# Reading a minibinder's interface with a PIN domain protein

The surface covered by this binder is a stretch of helices and neighbouring loops on a bacterial PIN domain-containing protein. It mixes arginines and a few acidic residues with alanines and other nonpolar side chains.

Target sequence: MSLILDAGALIAVERGDRDTAAVIEAARQQEQRVVFVPAGVVGQVWRGGGRQARLARLLHARGVVVEPLTDIGARAAGVLCGSAGTTDVVDASVVLAARRHRATVVSSDRGDLQILDPRLLLVDC

Starting minibinder, 72 residues: EPDDDDGFFDDLLDSMTAAELRSLARTLISLARQMPDDSPENREFKRGLRKVALRVLKAARAKAARDGDDSA

Here is the predicted structure of the unmutated complex.
């Protein structure tokens, strides 16, 4: 099963959280499985300092793909936000990535994502 | 292809004690038990969690041997 990582998952990796790293590793070991990170999620977390070595290593790791937010993707995220009554386009892009890839989301904000889609498959970090 | 070529996970394991590694392996087995296995994709991921748990236990044994701790 492929994974989608949200900001909470990236922060957990940055601080060296062992459970989150192990879940990501389990996905990376699967042939033809990809760990996706929506580019907006990177933007929420990346600051460029020396404390982000673990995050940098994750983002360059085999089987980890940062997905750009395209115009079509952004409009779809906006529609989902409108329907759910929220403004968090990045969370909406996480939900849409999970739908496209039939993936499980690694998140620290289960409740927020469930407002957008209560049927998401989630692993709490 | 070995996962140690990018160092993402192996660097974390190197920073842990044998006891911490055993605790991590138990956590991974528990997560694997909790996840639904109602699809081939979920069953494959549960196998992945168990495989990582075995890698973690192997690292724990190597760490214990390096420290000379052959009991408890």
């Amino acid at each position: 099963m492929s994974l989608i990582l949200d900001a909470g998952a990236l922060i957990a990796v940055e601080r060296g959280d062992r459970d989150t790293a192990a879940v990501i590793e389990a996905a990376r070991q699967q042939e033809q499985r990809v760990v996706f990170v929506p580019a907006g999620v990177v933007g929420q977390v990346w600051r460029g300092g020396g404390r982000q070595a673990r995050l940098a290593r994750l983002l360059h790791a085999r089987g980890v793909v940062v997905e750009p937010l395209t115009d079509i993707g952004a409009r779809a995220a906006g529609v989902l936000c409108g329907s759910a009554g929220t403004t968090d386009v990045v969370d909406a892009s996480v939900v849409l990535a999970a739908r496209r890839h039939r993936a499980t989301v690694v998140s620290s904000d289960r409740g927020d994502l469930q407002i957008l889609d209560p049927r998401l498959l989630l692993v709490d970090c | 292809e070995p996962d140690d070529d990018d160092g993402f996970f192996d660097d974390l394991l190197d920073s842990m004690t044998a006891a911490e590694l055993r605790s991590l392996a138990r956590t991974l087995i528990s997560l694997a038990r909790q996840m639904p296995d109602d699809s081939p994709e979920n069953r494959e991921f549960k196998r992945g969690l168990r495989k990582v748990a075995l890698r973690v236990l192997k690292a724990a044994r190597a760490k214990a041997a390096r420290d000379g701790d052959d009991s408890a």

All structures and outcomes here are computed rather than measured, so real binding may differ. Each variant is built on the running best and compared with it. Substitutions are always in the binder. The starting design has no reliably predicted position on the target.

## G48Y

The binder's G48, in helix 3, has no dependable contacts to begin with. Is G48Y likely to strengthen binding?

Result: No, it probably weakens it. The binder's position remains uncertain, so contacts cannot explain why.

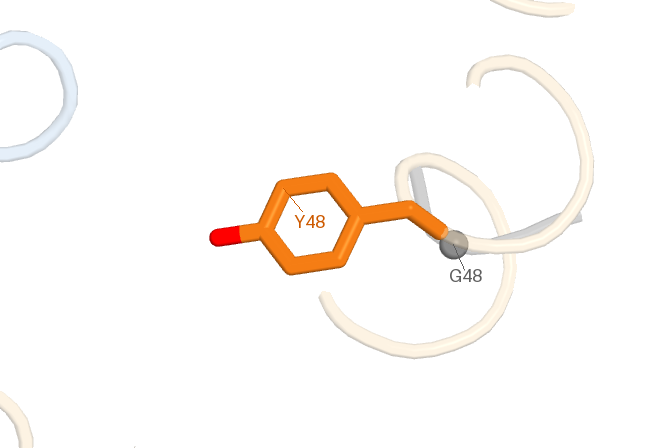
G48Y, with the old binder laid onto the new pose and no target residue near enough to draw; close-ups show old side chains in gray, new ones in orange and target residues in blue. Only one of the repeated predictions is pictured each time, with dashes for its possible hydrogen bonds; the text follows the consensus of the predictions, so the two can differ.

## E1D

E1 opens the binder's first loop and has no established partner. Does E1D strengthen the predicted hold on the target?

Result: No, predicted binding stays roughly where it was. Placement is still uncertain, and shortening an acidic side chain at the terminus probably changes little.

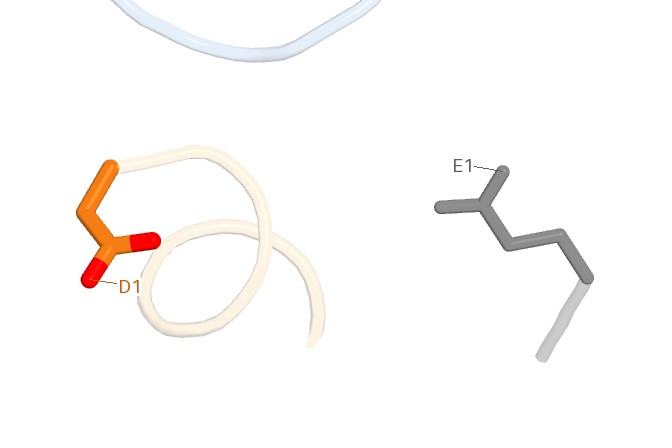
E1D, with the old binder laid onto the new pose and no target residue close enough to show.

## S15E

S15, in binder helix 1, also has no established partner. Would the S15E variant be expected to outcompete the running best?

Result: Yes, plausibly by a wide margin. E15 forms a salt bridge with the target's R54, and this pairing of opposite charges may be what settles the binder into a defined position. S15E is carried forward as the running best.

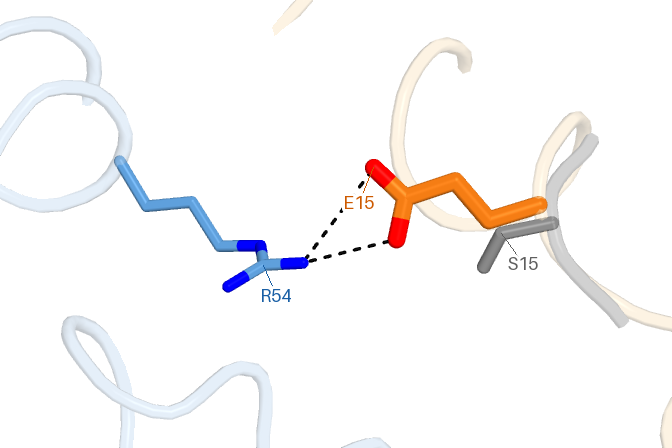
S15E beside the target's R54.

## L24G + E41V

L24, in binder helix 2, rests against the target's R18 and D19, while E41, in helix 3, grazes its M1 and R33. Is predicted binding preserved in L24G + E41V?

Result: No, it is reduced. G24 keeps only faint contact with R18 and D19, and V41 packs against M1. Elsewhere, binder E20 gains a backbone hydrogen bond to target R18, and binder L49 and V52 reach target V23 and A22, respectively. Losing the leucine's packing may outweigh these gains, though neither substitution is tested alone.

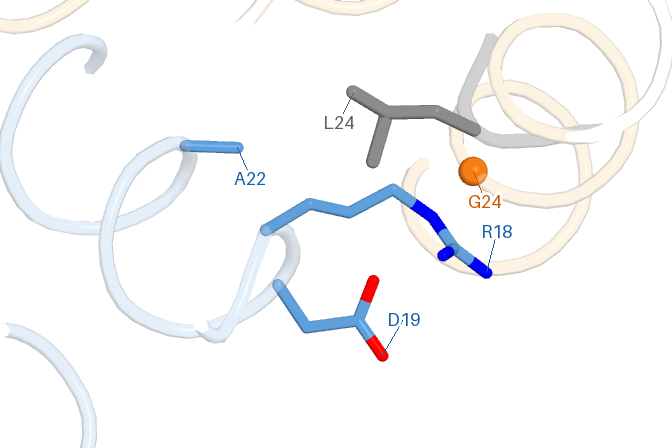
L24G with the target's R18, D19 and A22.

## G48R

In the running best, G48 only brushes the target's A26. Should the G48R variant be expected to bind worse?

Result: Yes, it is predicted to bind worse. R48 lies against target A26 and Q30, but binder E44 loses its contact with Q30 and its salt bridge to R33, and binder L12 leaves target G16. The arginine seems to gain its place at the expense of existing contacts.

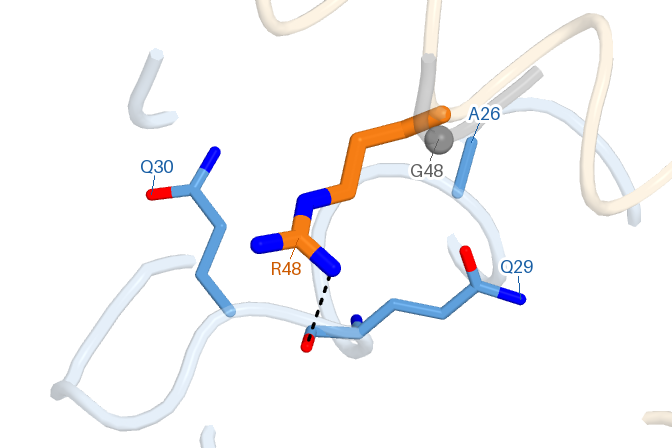
G48R with the target's A26, Q29 and Q30.

## L49E

L49, in binder helix 3, sits against the target's A26. Is L49E likely to strengthen binding?

Result: No, it probably weakens it greatly, and the binder can no longer be placed reliably. An alanine offers nothing to pair with a charge, so a glutamate here would probably pay the cost of shedding water with little return.

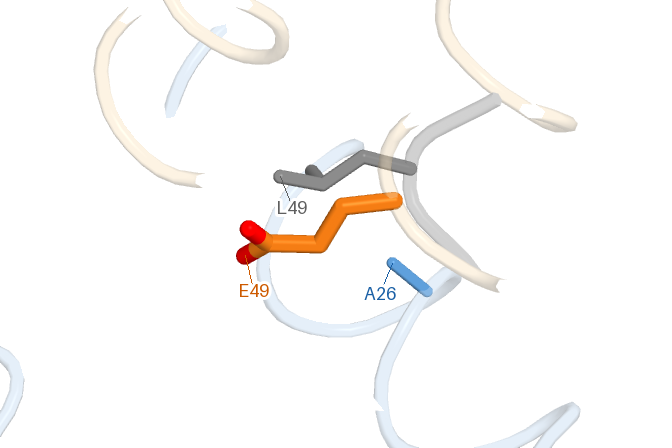
L49E near the target's A26.

## D6A + F8Y

D6, in the binder's first loop, forms a salt bridge with target R28, touches A61 and hydrogen-bonds to the backbone of R62. F8, in helix 1, nestles among the target's V13, A21, I24, R57 and L58. Does D6A + F8Y strengthen the modelled hold?

Result: No, modelled binding gets weaker. A6 only skims A61, and Y8 keeps A21, R57 and L58 but loses V13 and I24. The missing carboxylate, a hydroxyl in a largely nonpolar pocket, or both could be responsible.

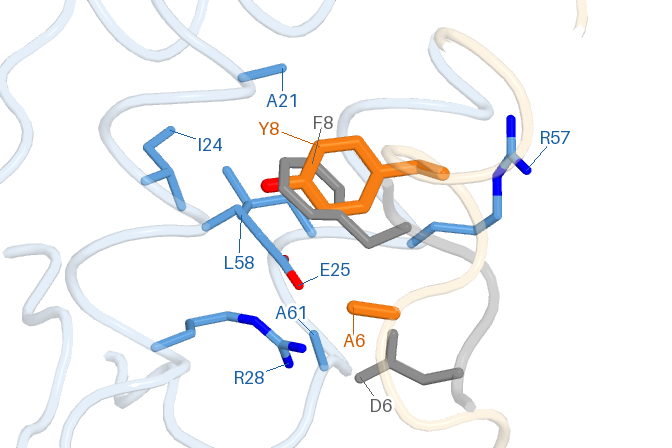
D6A + F8Y with the target's A21, I24, E25, R28, R57, L58 and A61.

## F45A

F45, in binder helix 3, covers the target's M1, A26 and A27. Would the F45A variant be expected to outcompete the running best?

Result: No, plausibly it would lose badly. The prediction no longer settles on a binding position. A methyl group covers little of the nonpolar surface that the ring did, which suggests that F45 is an anchor.

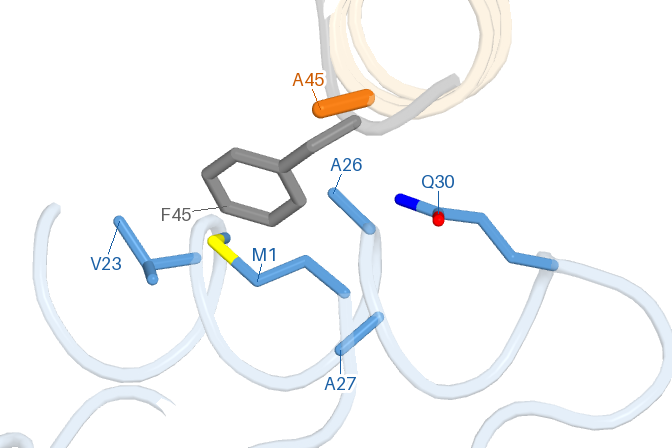
F45A with the target's M1, V23, A26, A27 and Q30.

## G48R + R55Y

G48 has slight contact with target A26. Further along binder helix 3, R55 lies against the target's E25 and forms a salt bridge with it. Is predicted binding preserved in G48R + R55Y?

Result: No, it is sharply reduced, and the binder's placement becomes uncertain. G48R alone has a smaller predicted cost, so R55Y appears to add harm, probably because tyrosine cannot supply the charge that pairs with E25.

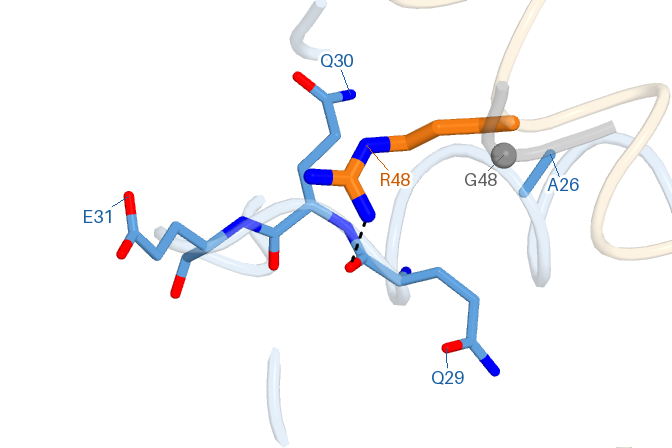
G48R with the target's A26, Q29, Q30 and E31.

## T27D + V52K

T27, in binder helix 2, grazes the target's D19, and V52, in helix 3, packs against its E25 and A26. Should T27D + V52K be expected to bind worse than the running best?

Result: Yes, far worse in the prediction, with no dependable binding position. D27 may repel the like-charged D19, and a long, charged lysine may fit poorly in the valine's place. Their effects cannot be separated.

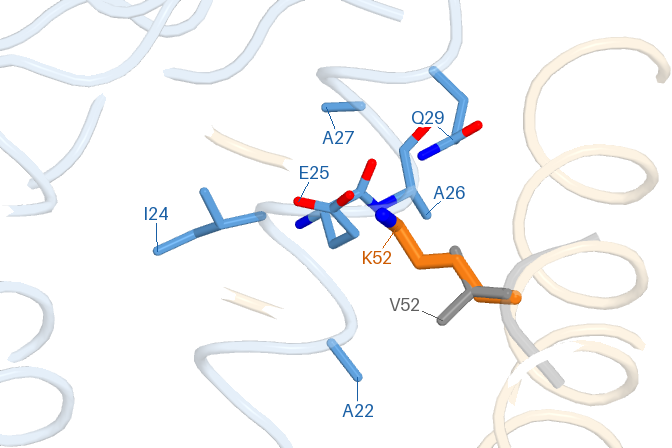
V52K, laid onto the earlier design's pose, with the target's A22, I24, E25, A26, A27 and Q29.

## E15Q + E44R

Binder E15 pairs with the target's R54. E44, in helix 3, lies against target Q30 and R33, forming a salt bridge with the latter. Is E15Q + E44R likely to strengthen binding?

Result: No, it probably weakens it a great deal. Q15 has no stable partner, and R44 only brushes target M1 and Q30. Both salt bridges disappear together, which suggests that these arginines favor acidic partners without showing which bridge matters more.

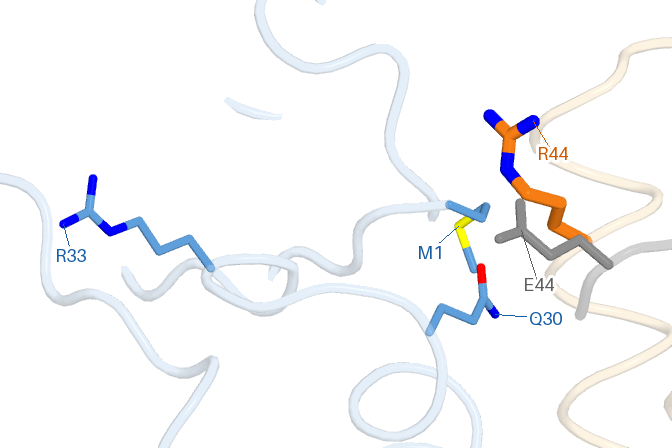
E44R with the target's M1, Q30 and R33.

## F8D

The ring of binder F8 sits among the target's V13, A21, I24, R57 and L58. Does F8D strengthen the predicted hold?

Result: No, predicted binding gets much weaker. D8 touches only R57, forming a salt bridge with it. Binder D11 loses its own bridge to R57, E15 loses R54 and L12 loses G16, while binder N42 and L49 gain contacts with target M1 and V23, respectively. A new charge pair appears to be a poor trade for a filled nonpolar pocket.

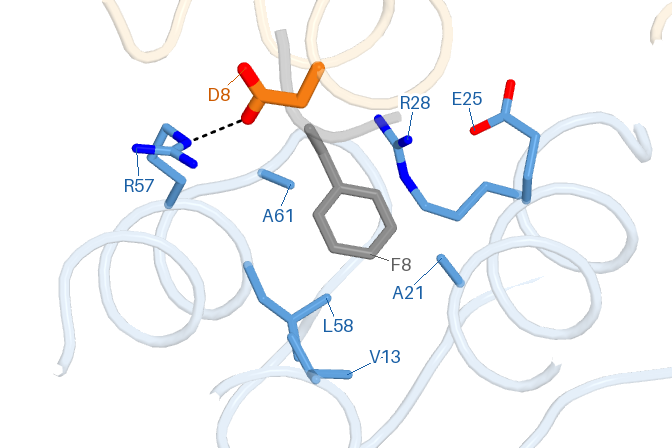
F8D with the target's V13, A21, E25, R28, R57, L58 and A61.

## E20W

E20, in binder helix 2, forms a salt bridge with the target's R18. Would the E20W variant be expected to outcompete the running best?

Result: No, plausibly it would lose by a long way. No reliable binding position emerges. Tryptophan removes the charge and adds considerable bulk, and either could be the cause.

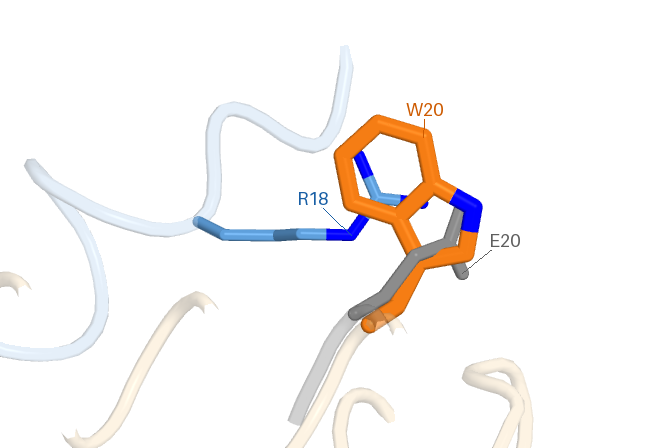
E20W near the target's R18.

## D11Y + E41N

D11, in binder helix 1, forms a salt bridge with target R57, while E41 lightly touches target M1 and R33. Is predicted binding preserved in D11Y + E41N?

Result: No, it is reduced. Y11 packs against R57 without a charge pair, and N41 grazes target M1, R33 and R102. Binder R55 gains target Q29, but F8 loses V13, and L12 loses G16 and R18. The tyrosine may unsettle helix 1, although E41N could also contribute.

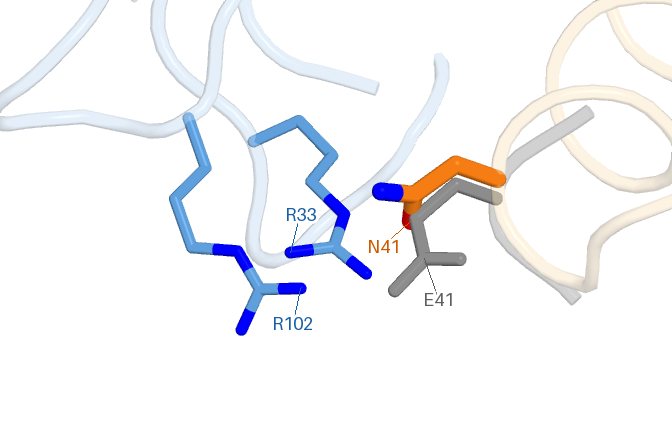
E41N with the target's R33 and R102.

## E15A + V52A

Binder E15 bridges to the target's R54, and V52 rests on its E25 and A26. Should E15A + V52A be expected to bind worse than the running best?

Result: Yes, it is predicted to be much worse, and its placement is uncertain. The loss fits the earlier benefit of glutamate at position 15, but reduced packing at position 52 may share the blame.

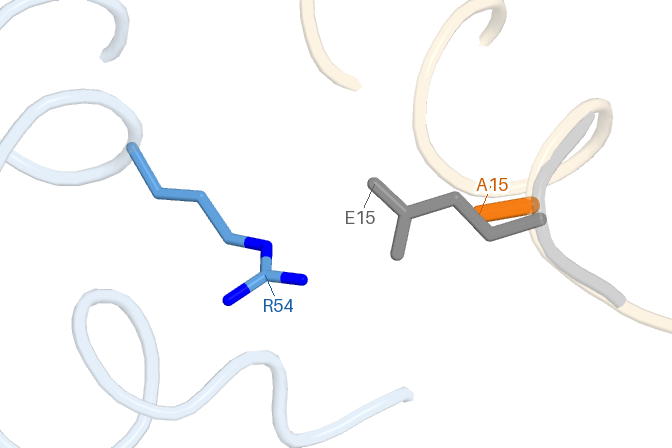
E15A, laid onto the earlier design's pose, with the target's R54.

## T27R + G48Y

Binder T27 and G48 make only glancing contact with the target's D19 and A26, respectively. Is T27R + G48Y likely to strengthen binding?

Result: Yes, likely by a large margin, and both substitutions are carried forward. R27 packs against D19 and forms a salt bridge with it, Y48 spreads over target A26, Q29 and Q30, and binder L12 gains contact with target R54. Charge pairing and broader packing could both help. G48Y alone was unfavorable in the starting design, so any benefit from it presumably depends on E15, R27 or both.

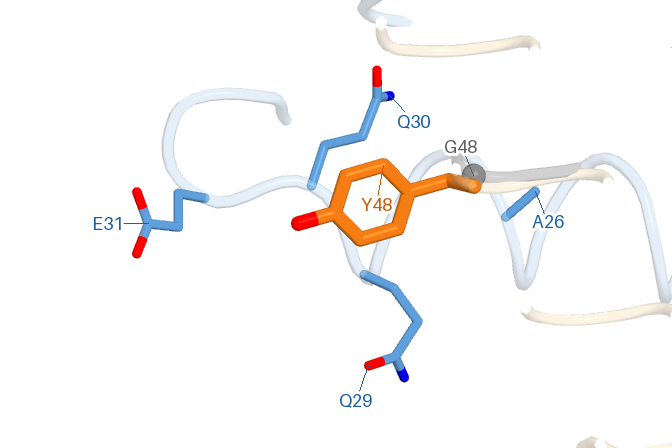
G48Y with the target's A26, Q29, Q30 and E31.

## What this target wants from a binder

The best design overall carries S15E + T27R + G48Y. It has a confidently modelled interface and is predicted to bind far better than the start.

Final sequence: EPDDDDGFFDDLLDEMTAAELRSLARRLISLARQMPDDSPENREFKRYLRKVALRVLKAARAKAARDGDDSA

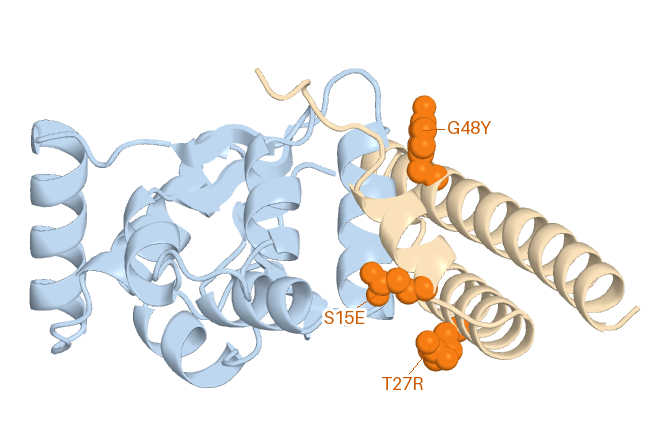
The final complex, with the target in pale blue, the binder in pale orange and side chains that differ from the start as orange spheres.

The predictions favor acidic binder residues facing the target's arginines. The clearest case is E15, which pairs with R54 and, in the final design, R18 too. Binder D6 pairs with R28 and R62, D11 with R57, and E44 with R33, though these positions are tested only in combinations. Opposite the target's acids, the predictions favor arginine: binder R27 for D19, and R55 for E25.

They also favor nonpolar packing between the charges. Binder F8 fills the pocket at target V13, A21, R57 and L58, F45 covers M1, A26 and A27, and L49 meets V23 and A26. Binder L24 and V52 appear worth keeping, and Y48 fits alongside E15 and R27.

The changes to avoid, according to these predictions, are acids at binder positions 8 and 49, alanine at 45, arginine at 48 and tryptophan at 20. Above all, they favor new contacts that leave the existing packing and salt bridges in place.